The target is a WSC domain-containing protein from Owenia fusiformis.

Target sequence: MIPTPICLAIVFYLGCFKDRAHVAGARDMDGLGLPHGFQHQEMTIEICTNYCRTRGFKYAGVQWAYSCYCADKFGKYGNAAESACKMACKGNPNQDCGGDERNGIFLVR

Starting nanobody, numbered sequentially along the chain: QVKLEESGGGLVQAGGSLRLSCAASGRISSNYVIGWFRQTPGKERELVAAILWSGDITHYADSVKGRFTISRDNAKSTVYLQMNSLKPEDTAVYYCAAYLVLSTHKYWGPGTQVTVSS

The two are predicted to dock like this:
Amino acid sequence: MIPTPICLAIVFYLGCFKDRAHVAGARDMDGLGLPHGFQHQEMTIEICTNYCRTRGFKYAGVQWAYSCYCADKFGKYGNAAESACKMACKGNPNQDCGGDERNGIFLVR
Amino acid sequence: QVKLEESGGGLVQAGGSLRLSCAASGRISSNYVIGWFRQTPGKERELVAAILWSGDITHYADSVKGRFTISRDNAKSTVYLQMNSLKPEDTAVYYCAAYLVLSTHKYWGPGTQVTVSS
Repeated sequence: MIPTPICLAIVFYLGCFKDRAHVAGARDMDGLGLPHGFQHQEMTIEICTNYCRTRGFKYAGVQWAYSCYCADKFGKYGNAAESACKMACKGNPNQDCGGDERNGIFLVR
Repeated sequence: QVKLEESGGGLVQAGGSLRLSCAASGRISSNYVIGWFRQTPGKERELVAAILWSGDITHYADSVKGRFTISRDNAKSTVYLQMNSLKPEDTAVYYCAAYLVLSTHKYWGPGTQVTVSS
């Protein structure tokens, strides 16, 4: 028998959250250990959330139109206004990919 | 369009309980999330709890885990927030929101005030 595991991504938005991009070790979501996260010039919410989910993280955060951060916790700097997370995703102008030092955070399971 | 209306808010003493209801009408499908958010004056709205319409997937803010429970009744198209062991810092306007998975755009209810006195 050849198993064909199909894992449906469960993704939903949790809010806009502050980040600190310019101090080493200060990222709100630092599970990847990458100072500028995973970057993709055609970033979409699907790309970021799938990236984090397949690596076993609980949360995905989009930032700055093309950056993606993964973590199992978030929120150390608190919520931000939703207007601060309205930067259009590079790969889909109808999606919001966070903002300057602002993570749009999704639950991924 | 989705239309939401909250009820069940009010004044309660610390340690007490309230149950909020969010009645949903319009087109709600299996790929919607219903969330409870709260806001105090001068602060941003924050997610309290969310539930996927079609399933048992839930999420809670750390500040309410173990005290609040989100649930749904599909027959009544209603989502509930059971709030137990209430604290003065739970005082806020509570908003119900509906949104598609992957979307950041929300349909909001008008809100209901919860006040927890010492």

All structures and effects on binding are computational predictions, not measurements.

## Design 1: V101→A

In the V101→A variant, the interaction with the target is predicted to be greatly strengthened. In the binder's CDR3 loop, V101 only grazes target V11, whereas alanine rests against target F12 and forms a backbone-to-backbone hydrogen bond with target Y13. Binder T104 also gains a hydrogen bond to target K86. The benefit plausibly comes from a better-seated loop backbone. This becomes the working design.

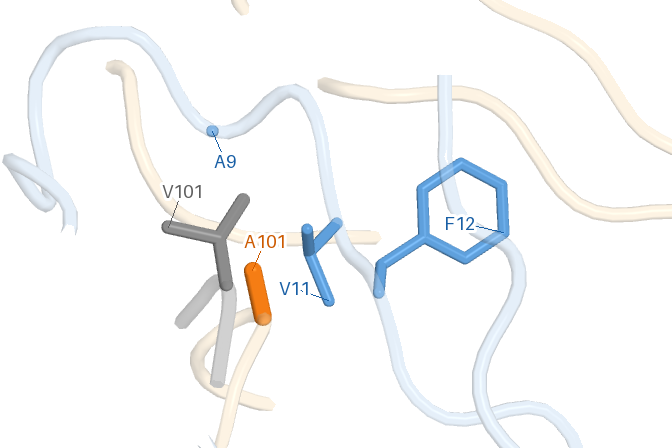
V101→A beside target A9, V11 and F12, with the old side chain gray, the new one orange and target residues blue. Only one of the repeated predictions is pictured each time, with dashes for its possible hydrogen bonds; only those that persist from model to model count as bonds in the text.

## Design 2: A50→I

Under A50→I, predicted binding is much worse. Either residue at this CDR2 position lies against target F12, but with isoleucine, binder H59 loses its own contact with that ring. The larger side chain probably crowds a space that a methyl group already fills. A50 stays.

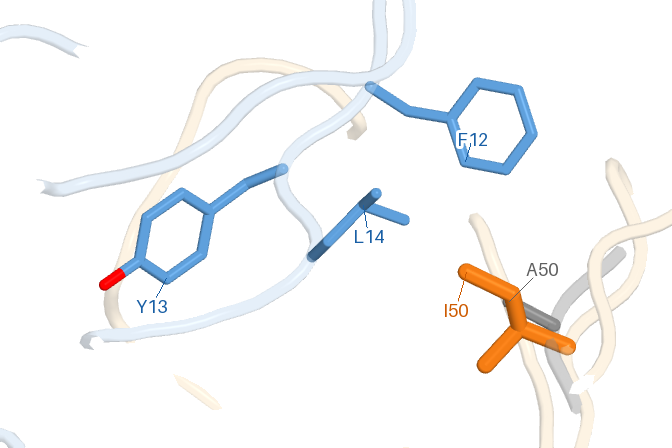
A50→I with target F12, Y13 and L14.

## Design 3: L102→Y

Variant L102→Y is predicted to lower affinity sharply. In CDR3, leucine meets the hydrophobic target residues V11 and F106. Tyrosine keeps V11 but exchanges F106 for the target's acidic E46, suggesting that its long, polar-tipped side chain fits the nonpolar patch poorly. The mutation is dropped.

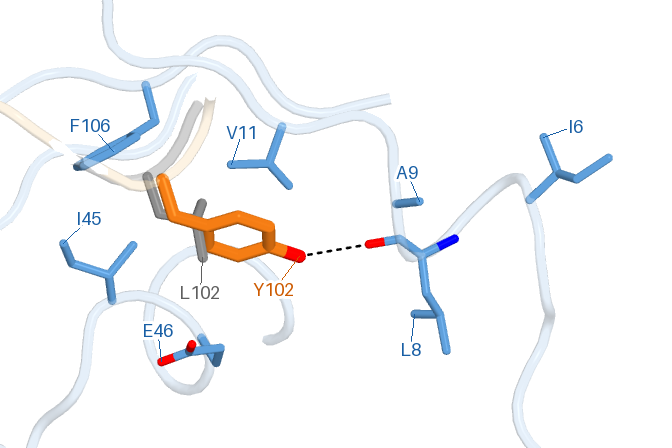
L102→Y among target residues including V11, I45, E46 and F106.

## Design 4: A101→G

A101→G is expected to make the binder hold the target less well. Glycine preserves the backbone bond with target Y13 but has no side chain to place against target F12. Although binder L52 picks up target I10, binder T104 loses its bond to target K86. Lost packing and a more flexible loop may both contribute, and the working design keeps alanine.

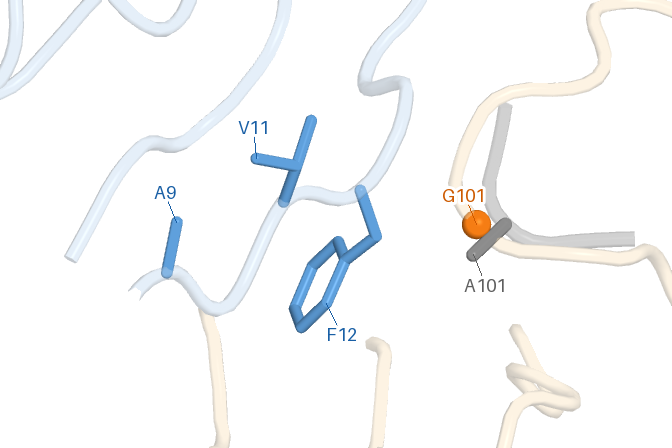
A101→G near target A9, V11 and F12.

## Design 5: L102→Q

For binding, L102→Q is computed to be strongly unfavorable. Glutamine retains contact with target V11 but not target F106, and binder T104 loses both its bond to target K86 and its packing against target D96. A polar amide seems a poor substitute for leucine on this greasy surface, so L102 remains.

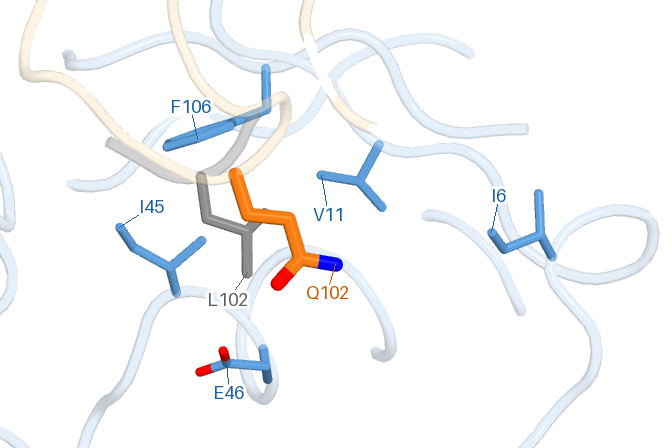
L102→Q with target I6, V11, I45, E46 and F106.

## Design 6: Y99→W

After Y99→W, the binder is predicted to bind more tightly. Both aromatic residues at this CDR3 position lie against target Y13 and hydrogen-bond to its backbone. The broader indole ring may cover Y13 better, though the unchanged contacts do not establish a reason. W99 joins the working design.

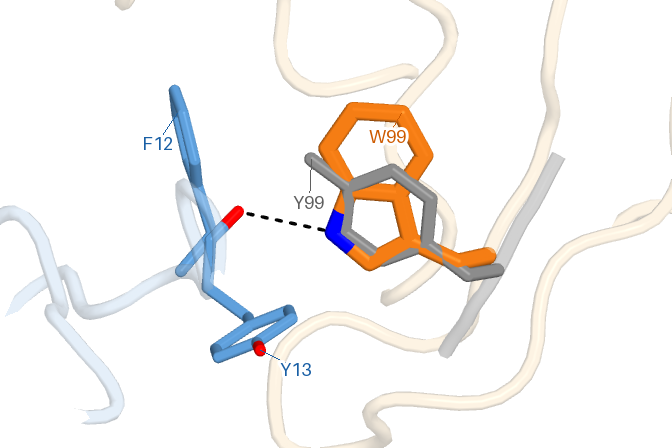
Y99→W beside target F12 and Y13.

## Design 7: L102→W

In the L102→W variant, the modelled interaction is weakened. Tryptophan leaves target V11 and F106 for target T4 and I10. Binder I57 shifts from target I10 to V11, and binder T104 stops packing against target D96. Hydrophobicity alone appears insufficient, since the large ring settles away from leucine's site. Leucine is retained.

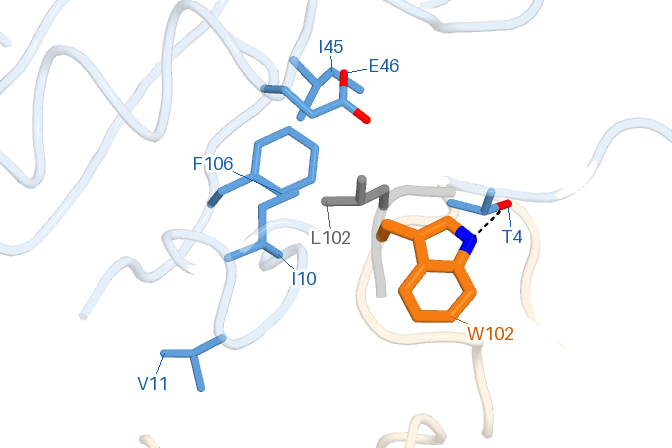
L102→W among target residues including T4, I10, V11 and F106.

## Design 8: W99→Y and A101→I

With W99→Y and A101→I together, predicted binding is much worse. Y99 keeps tryptophan's contacts with target Y13, but I101 only brushes the target, losing alanine's packing on F12 and backbone bond with Y13. Binder L52, L102 and T104 also lose their respective contacts with target F12, F106 and K86.

The loop appears to be unseated. Because the pair also reverses a favorable mutation, the loss cannot be assigned to isoleucine alone. Neither change is kept.

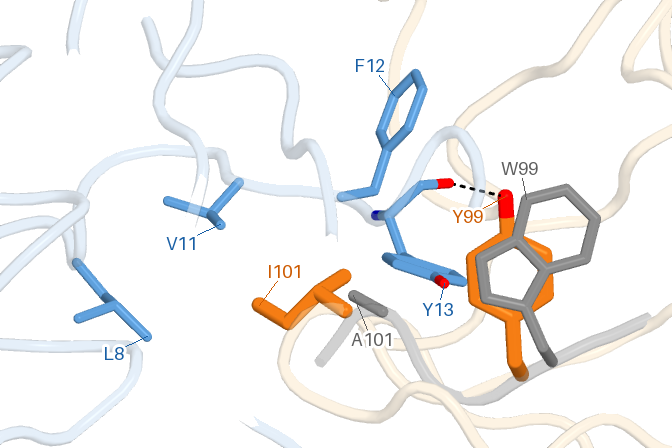
W99→Y and A101→I with target L8, V11, F12 and Y13.

## Design 9: G55→S and I57→V

The variant carrying G55→S and I57→V is predicted to have higher affinity. Both positions are in CDR2. Residue 55 makes no lasting target contact as glycine or serine, and V57 rests on target I10 just as isoleucine does. The contacts do not explain the gain or show which mutation supplies it. Both enter the working design.

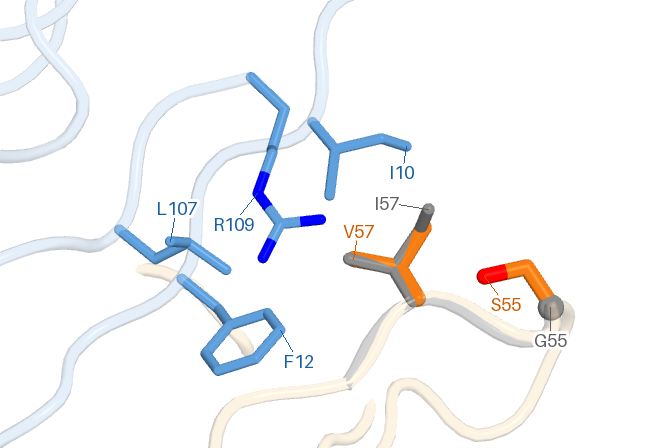
G55→S and I57→V with target I10, F12, L107 and R109.

## Design 10: A101→I and K106→R

Together, A101→I and K106→R are expected to make the binder grip the target better. Here isoleucine preserves the packing on target F12 and the backbone bond with target Y13, while binder L102 additionally reaches target I45. Further along CDR3, arginine keeps lysine's salt bridge to target E82, lies against target Y13 and hydrogen-bonds to the backbone of target L14.

Arginine's flat guanidinium group can engage several partners at once and may steady the loop, although neither mutation is tested alone. The contrast with design 8 suggests that the fit of I101 depends on the rest of the binder. Both mutations are carried forward.

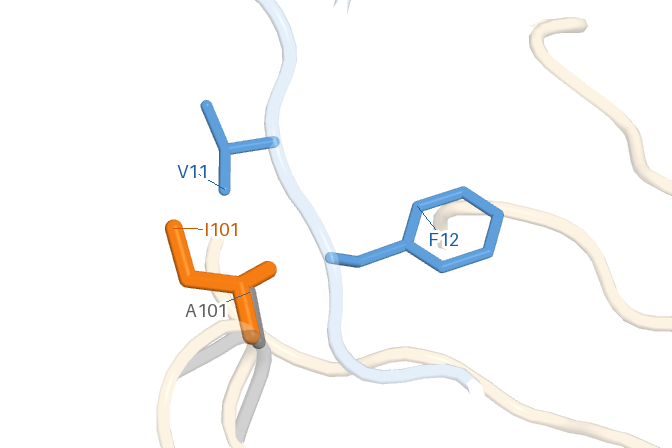
A101→I beside target V11 and F12.

## Design 11: I101→T

I101→T has essentially no effect on computed binding. Threonine, branched like isoleucine, maintains the contact with target F12 and the backbone bond with target Y13, although binder L102 loses target I45. The position seems to tolerate some polarity when the backbone stays seated. With no clear gain, the working design keeps I101.

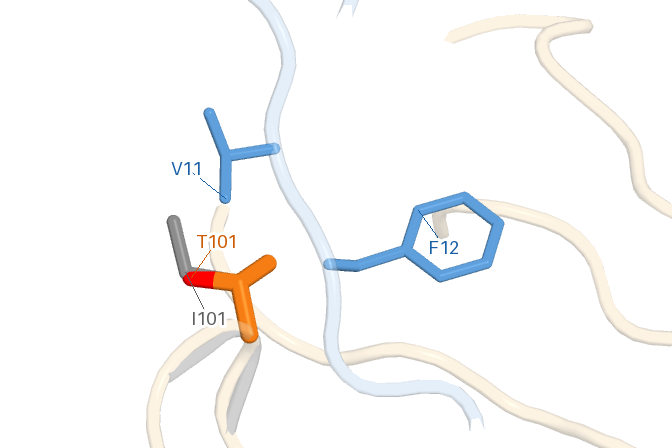
I101→T next to target V11 and F12.

## Design 12: W99→Y and I101→S

After W99→Y and I101→S, the binder is predicted to bind more loosely. Both positions keep their contacts, and serine adds a hydrogen bond to the backbone of target V11. However, binder T58 loses its backbone hydrogen bond to target R109, and binder L102 loses target I45. Given design 6, removing tryptophan may account for some of the decline. The pair is set aside.

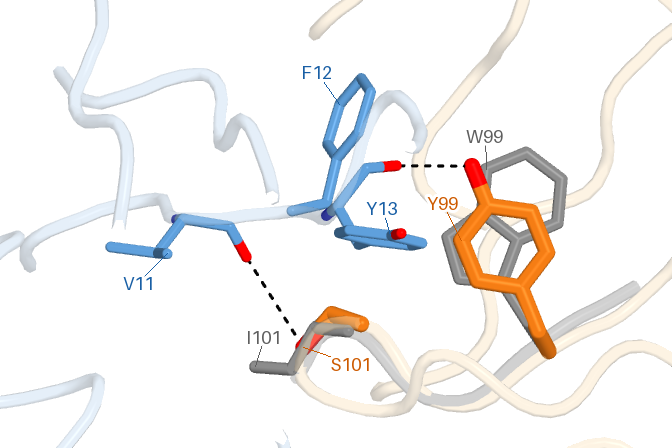
W99→Y and I101→S with target V11, F12 and Y13.

## Design 13: S103→A

In the S103→A variant, the interaction is predicted to weaken. Either residue at this CDR3 position merely skims target Y13, so the contacts offer no explanation. The serine hydroxyl might help through loop shape or solvation. S103 stays.

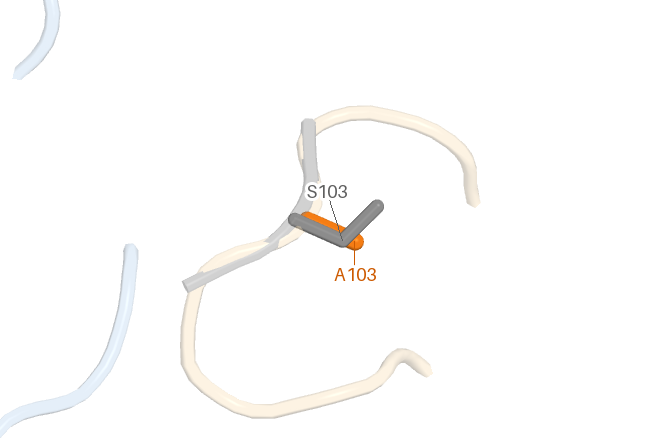
S103→A, with no target residue close enough to be drawn.

## Design 14: L52→I and L102→E

Under L52→I and L102→E, modelled binding is much worse. In CDR2, I52 still meets target I10 and F12. E102 keeps target V11 but loses target I45 and F106, and brings a negative charge close to target E46. Binder I101 loses its hold on target F12 and Y13, and the bond from binder T58 to target R109 disappears. Charge repulsion is a plausible cause, though L52→I may contribute. Neither mutation is adopted.

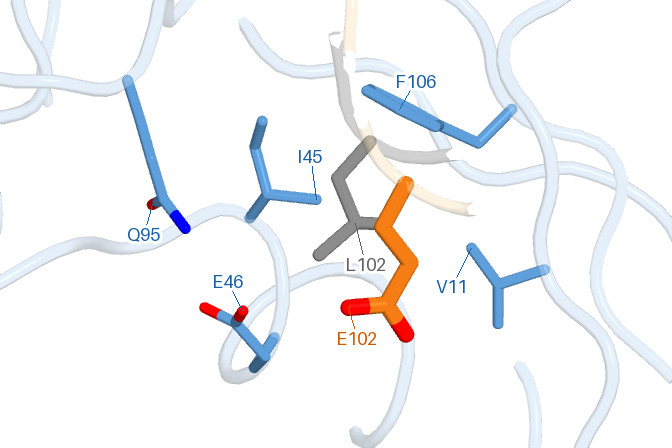
L102→E with target V11, I45, E46, Q95 and F106.

## Design 15: L102→K and S103→N

The combination of L102→K and S103→N is predicted to reduce affinity greatly. Lysine forms a salt bridge with target E46 but gives up leucine's contacts with target V11, I45 and F106. N103, like serine, hardly reaches target Y13, and binder T58 loses its bond to target R109. The charge pair apparently cannot repay the lost hydrophobic packing, though replacing S103 may also carry a cost. The working design is unchanged.

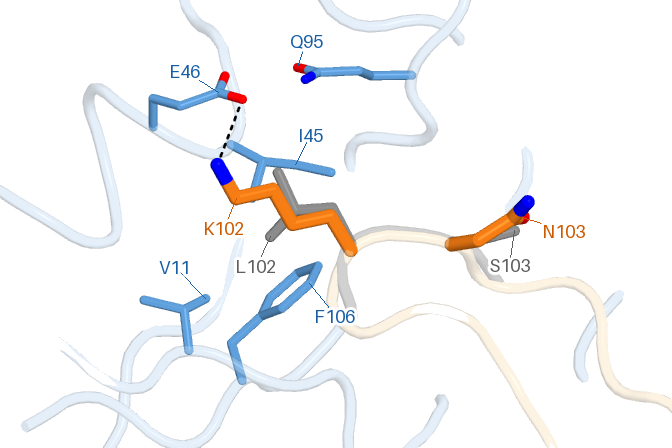
L102→K and S103→N with target V11, I45, E46, Q95 and F106.

## Design 16: L52→V

L52→V is expected to make the binder hold the target far less well. The shorter valine reaches target F12 but no longer I10. Binder I101 loses its packing on target F12 and its backbone bond with Y13, and binder T58 loses target R109. A new bond from binder R106 to the backbone of target Y13 does not compensate. Leucine's reach may help position both CDR2 and CDR3, and L52 is kept.

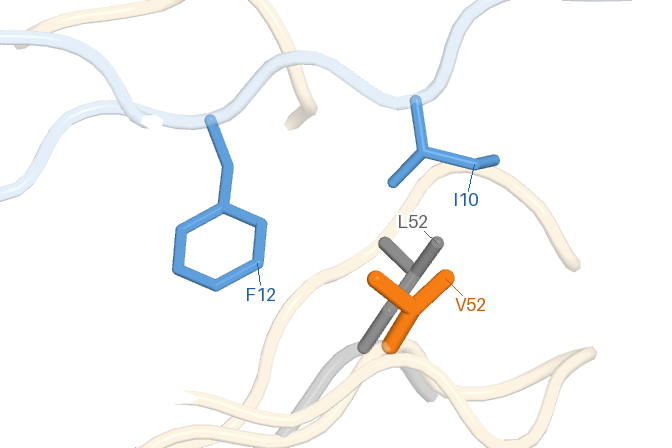
L52→V beside target I10 and F12.

## Design 17: I101→V and L102→N

Pairing I101→V with L102→N is computed to be highly unfavorable for binding. Valine only grazes target V11 and F12 and lacks the backbone bond with Y13, as in the starting nanobody. Asparagine keeps target V11 but loses target I45 and F106. Binder L52, T58 and T104 also lose contacts with target F12, R109 and K86, respectively. Either mutation could be loosening the loop, and both are discarded.

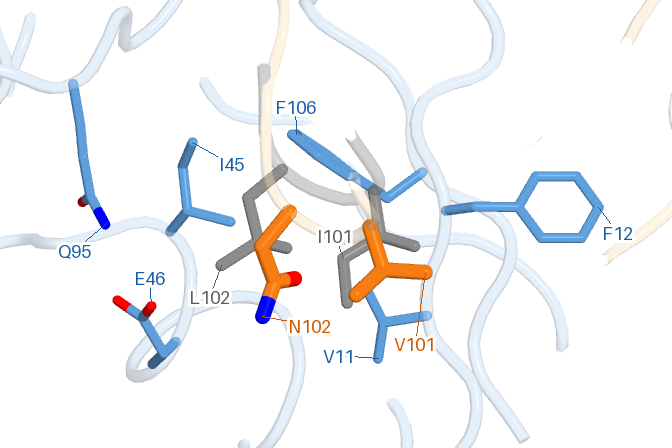
I101→V and L102→N among target residues including V11, F12, I45 and F106.

## Design 18: R106→F

After R106→F, the binder is predicted to attach more weakly. Phenylalanine touches target Y13 and E82 but can form neither the salt bridge with E82 nor the hydrogen bond to the backbone of target L14. Binder I101 loses its contacts with target F12 and Y13, and binder L102 loses target F106. This supports the idea that arginine's polar bonds steady CDR3, and R106 stays.

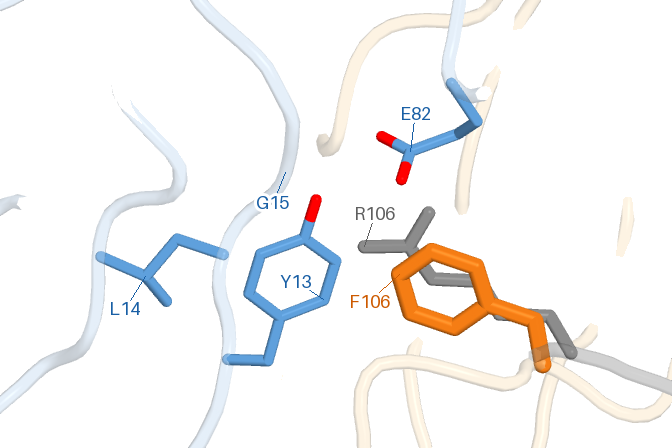
R106→F with target Y13, L14, G15 and E82.

## What the predictions favor

The best design overall is design 10, which carries G55→S, I57→V, Y99→W, V101→I and K106→R relative to the start. It is predicted to bind far better than the starting nanobody, and its interface is modelled with confidence.

Final sequence: QVKLEESGGGLVQAGGSLRLSCAASGRISSNYVIGWFRQTPGKERELVAAILWSSDVTHYADSVKGRFTISRDNAKSTVYLQMNSLKPEDTAVYYCAAWLILSTHRYWGPGTQVTVSS

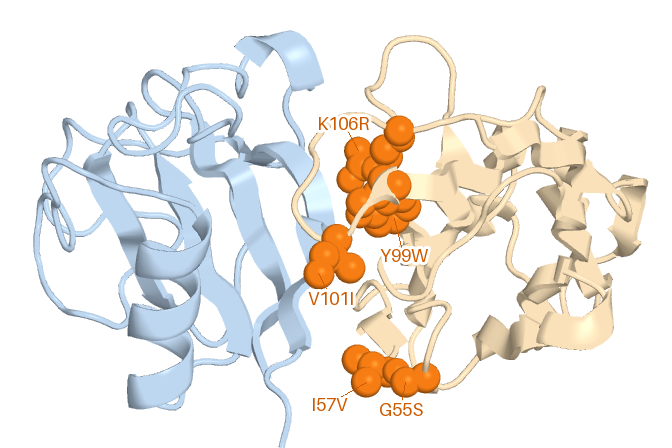
The final complex, with the target pale blue, the binder pale orange and side chains that differ from the start as orange spheres.

The predictions favor a binder that covers the target strand from I10 to L14 with nonpolar side chains and hydrogen-bonds to its backbone. In CDR3, they prefer tryptophan at 99 against target Y13, and leucine at 102 against target V11, I45 and F106. Arginine at 106 links target Y13, L14 and E82, while binder T104 bonds to target K86 and D96. Position 101 does best when it both touches target F12 and pairs with the backbone of Y13, which alanine, isoleucine and threonine each achieve in a suitable background.

In CDR2, the predictions favor a small alanine at 50 beside target F12 and a leucine at 52 that spans target I10 and F12. They also prefer S55 and V57 as a pair, and serine at 103 in CDR3, for reasons the contacts leave open.

The changes to avoid are added bulk at binder position 50, a shorter side chain at 52, glycine at 101, aromatic, polar or charged residues at 102, and phenylalanine at 106. An extra hydrogen bond or salt bridge is no assurance of better predicted binding when the surrounding packing and backbone bonds are lost.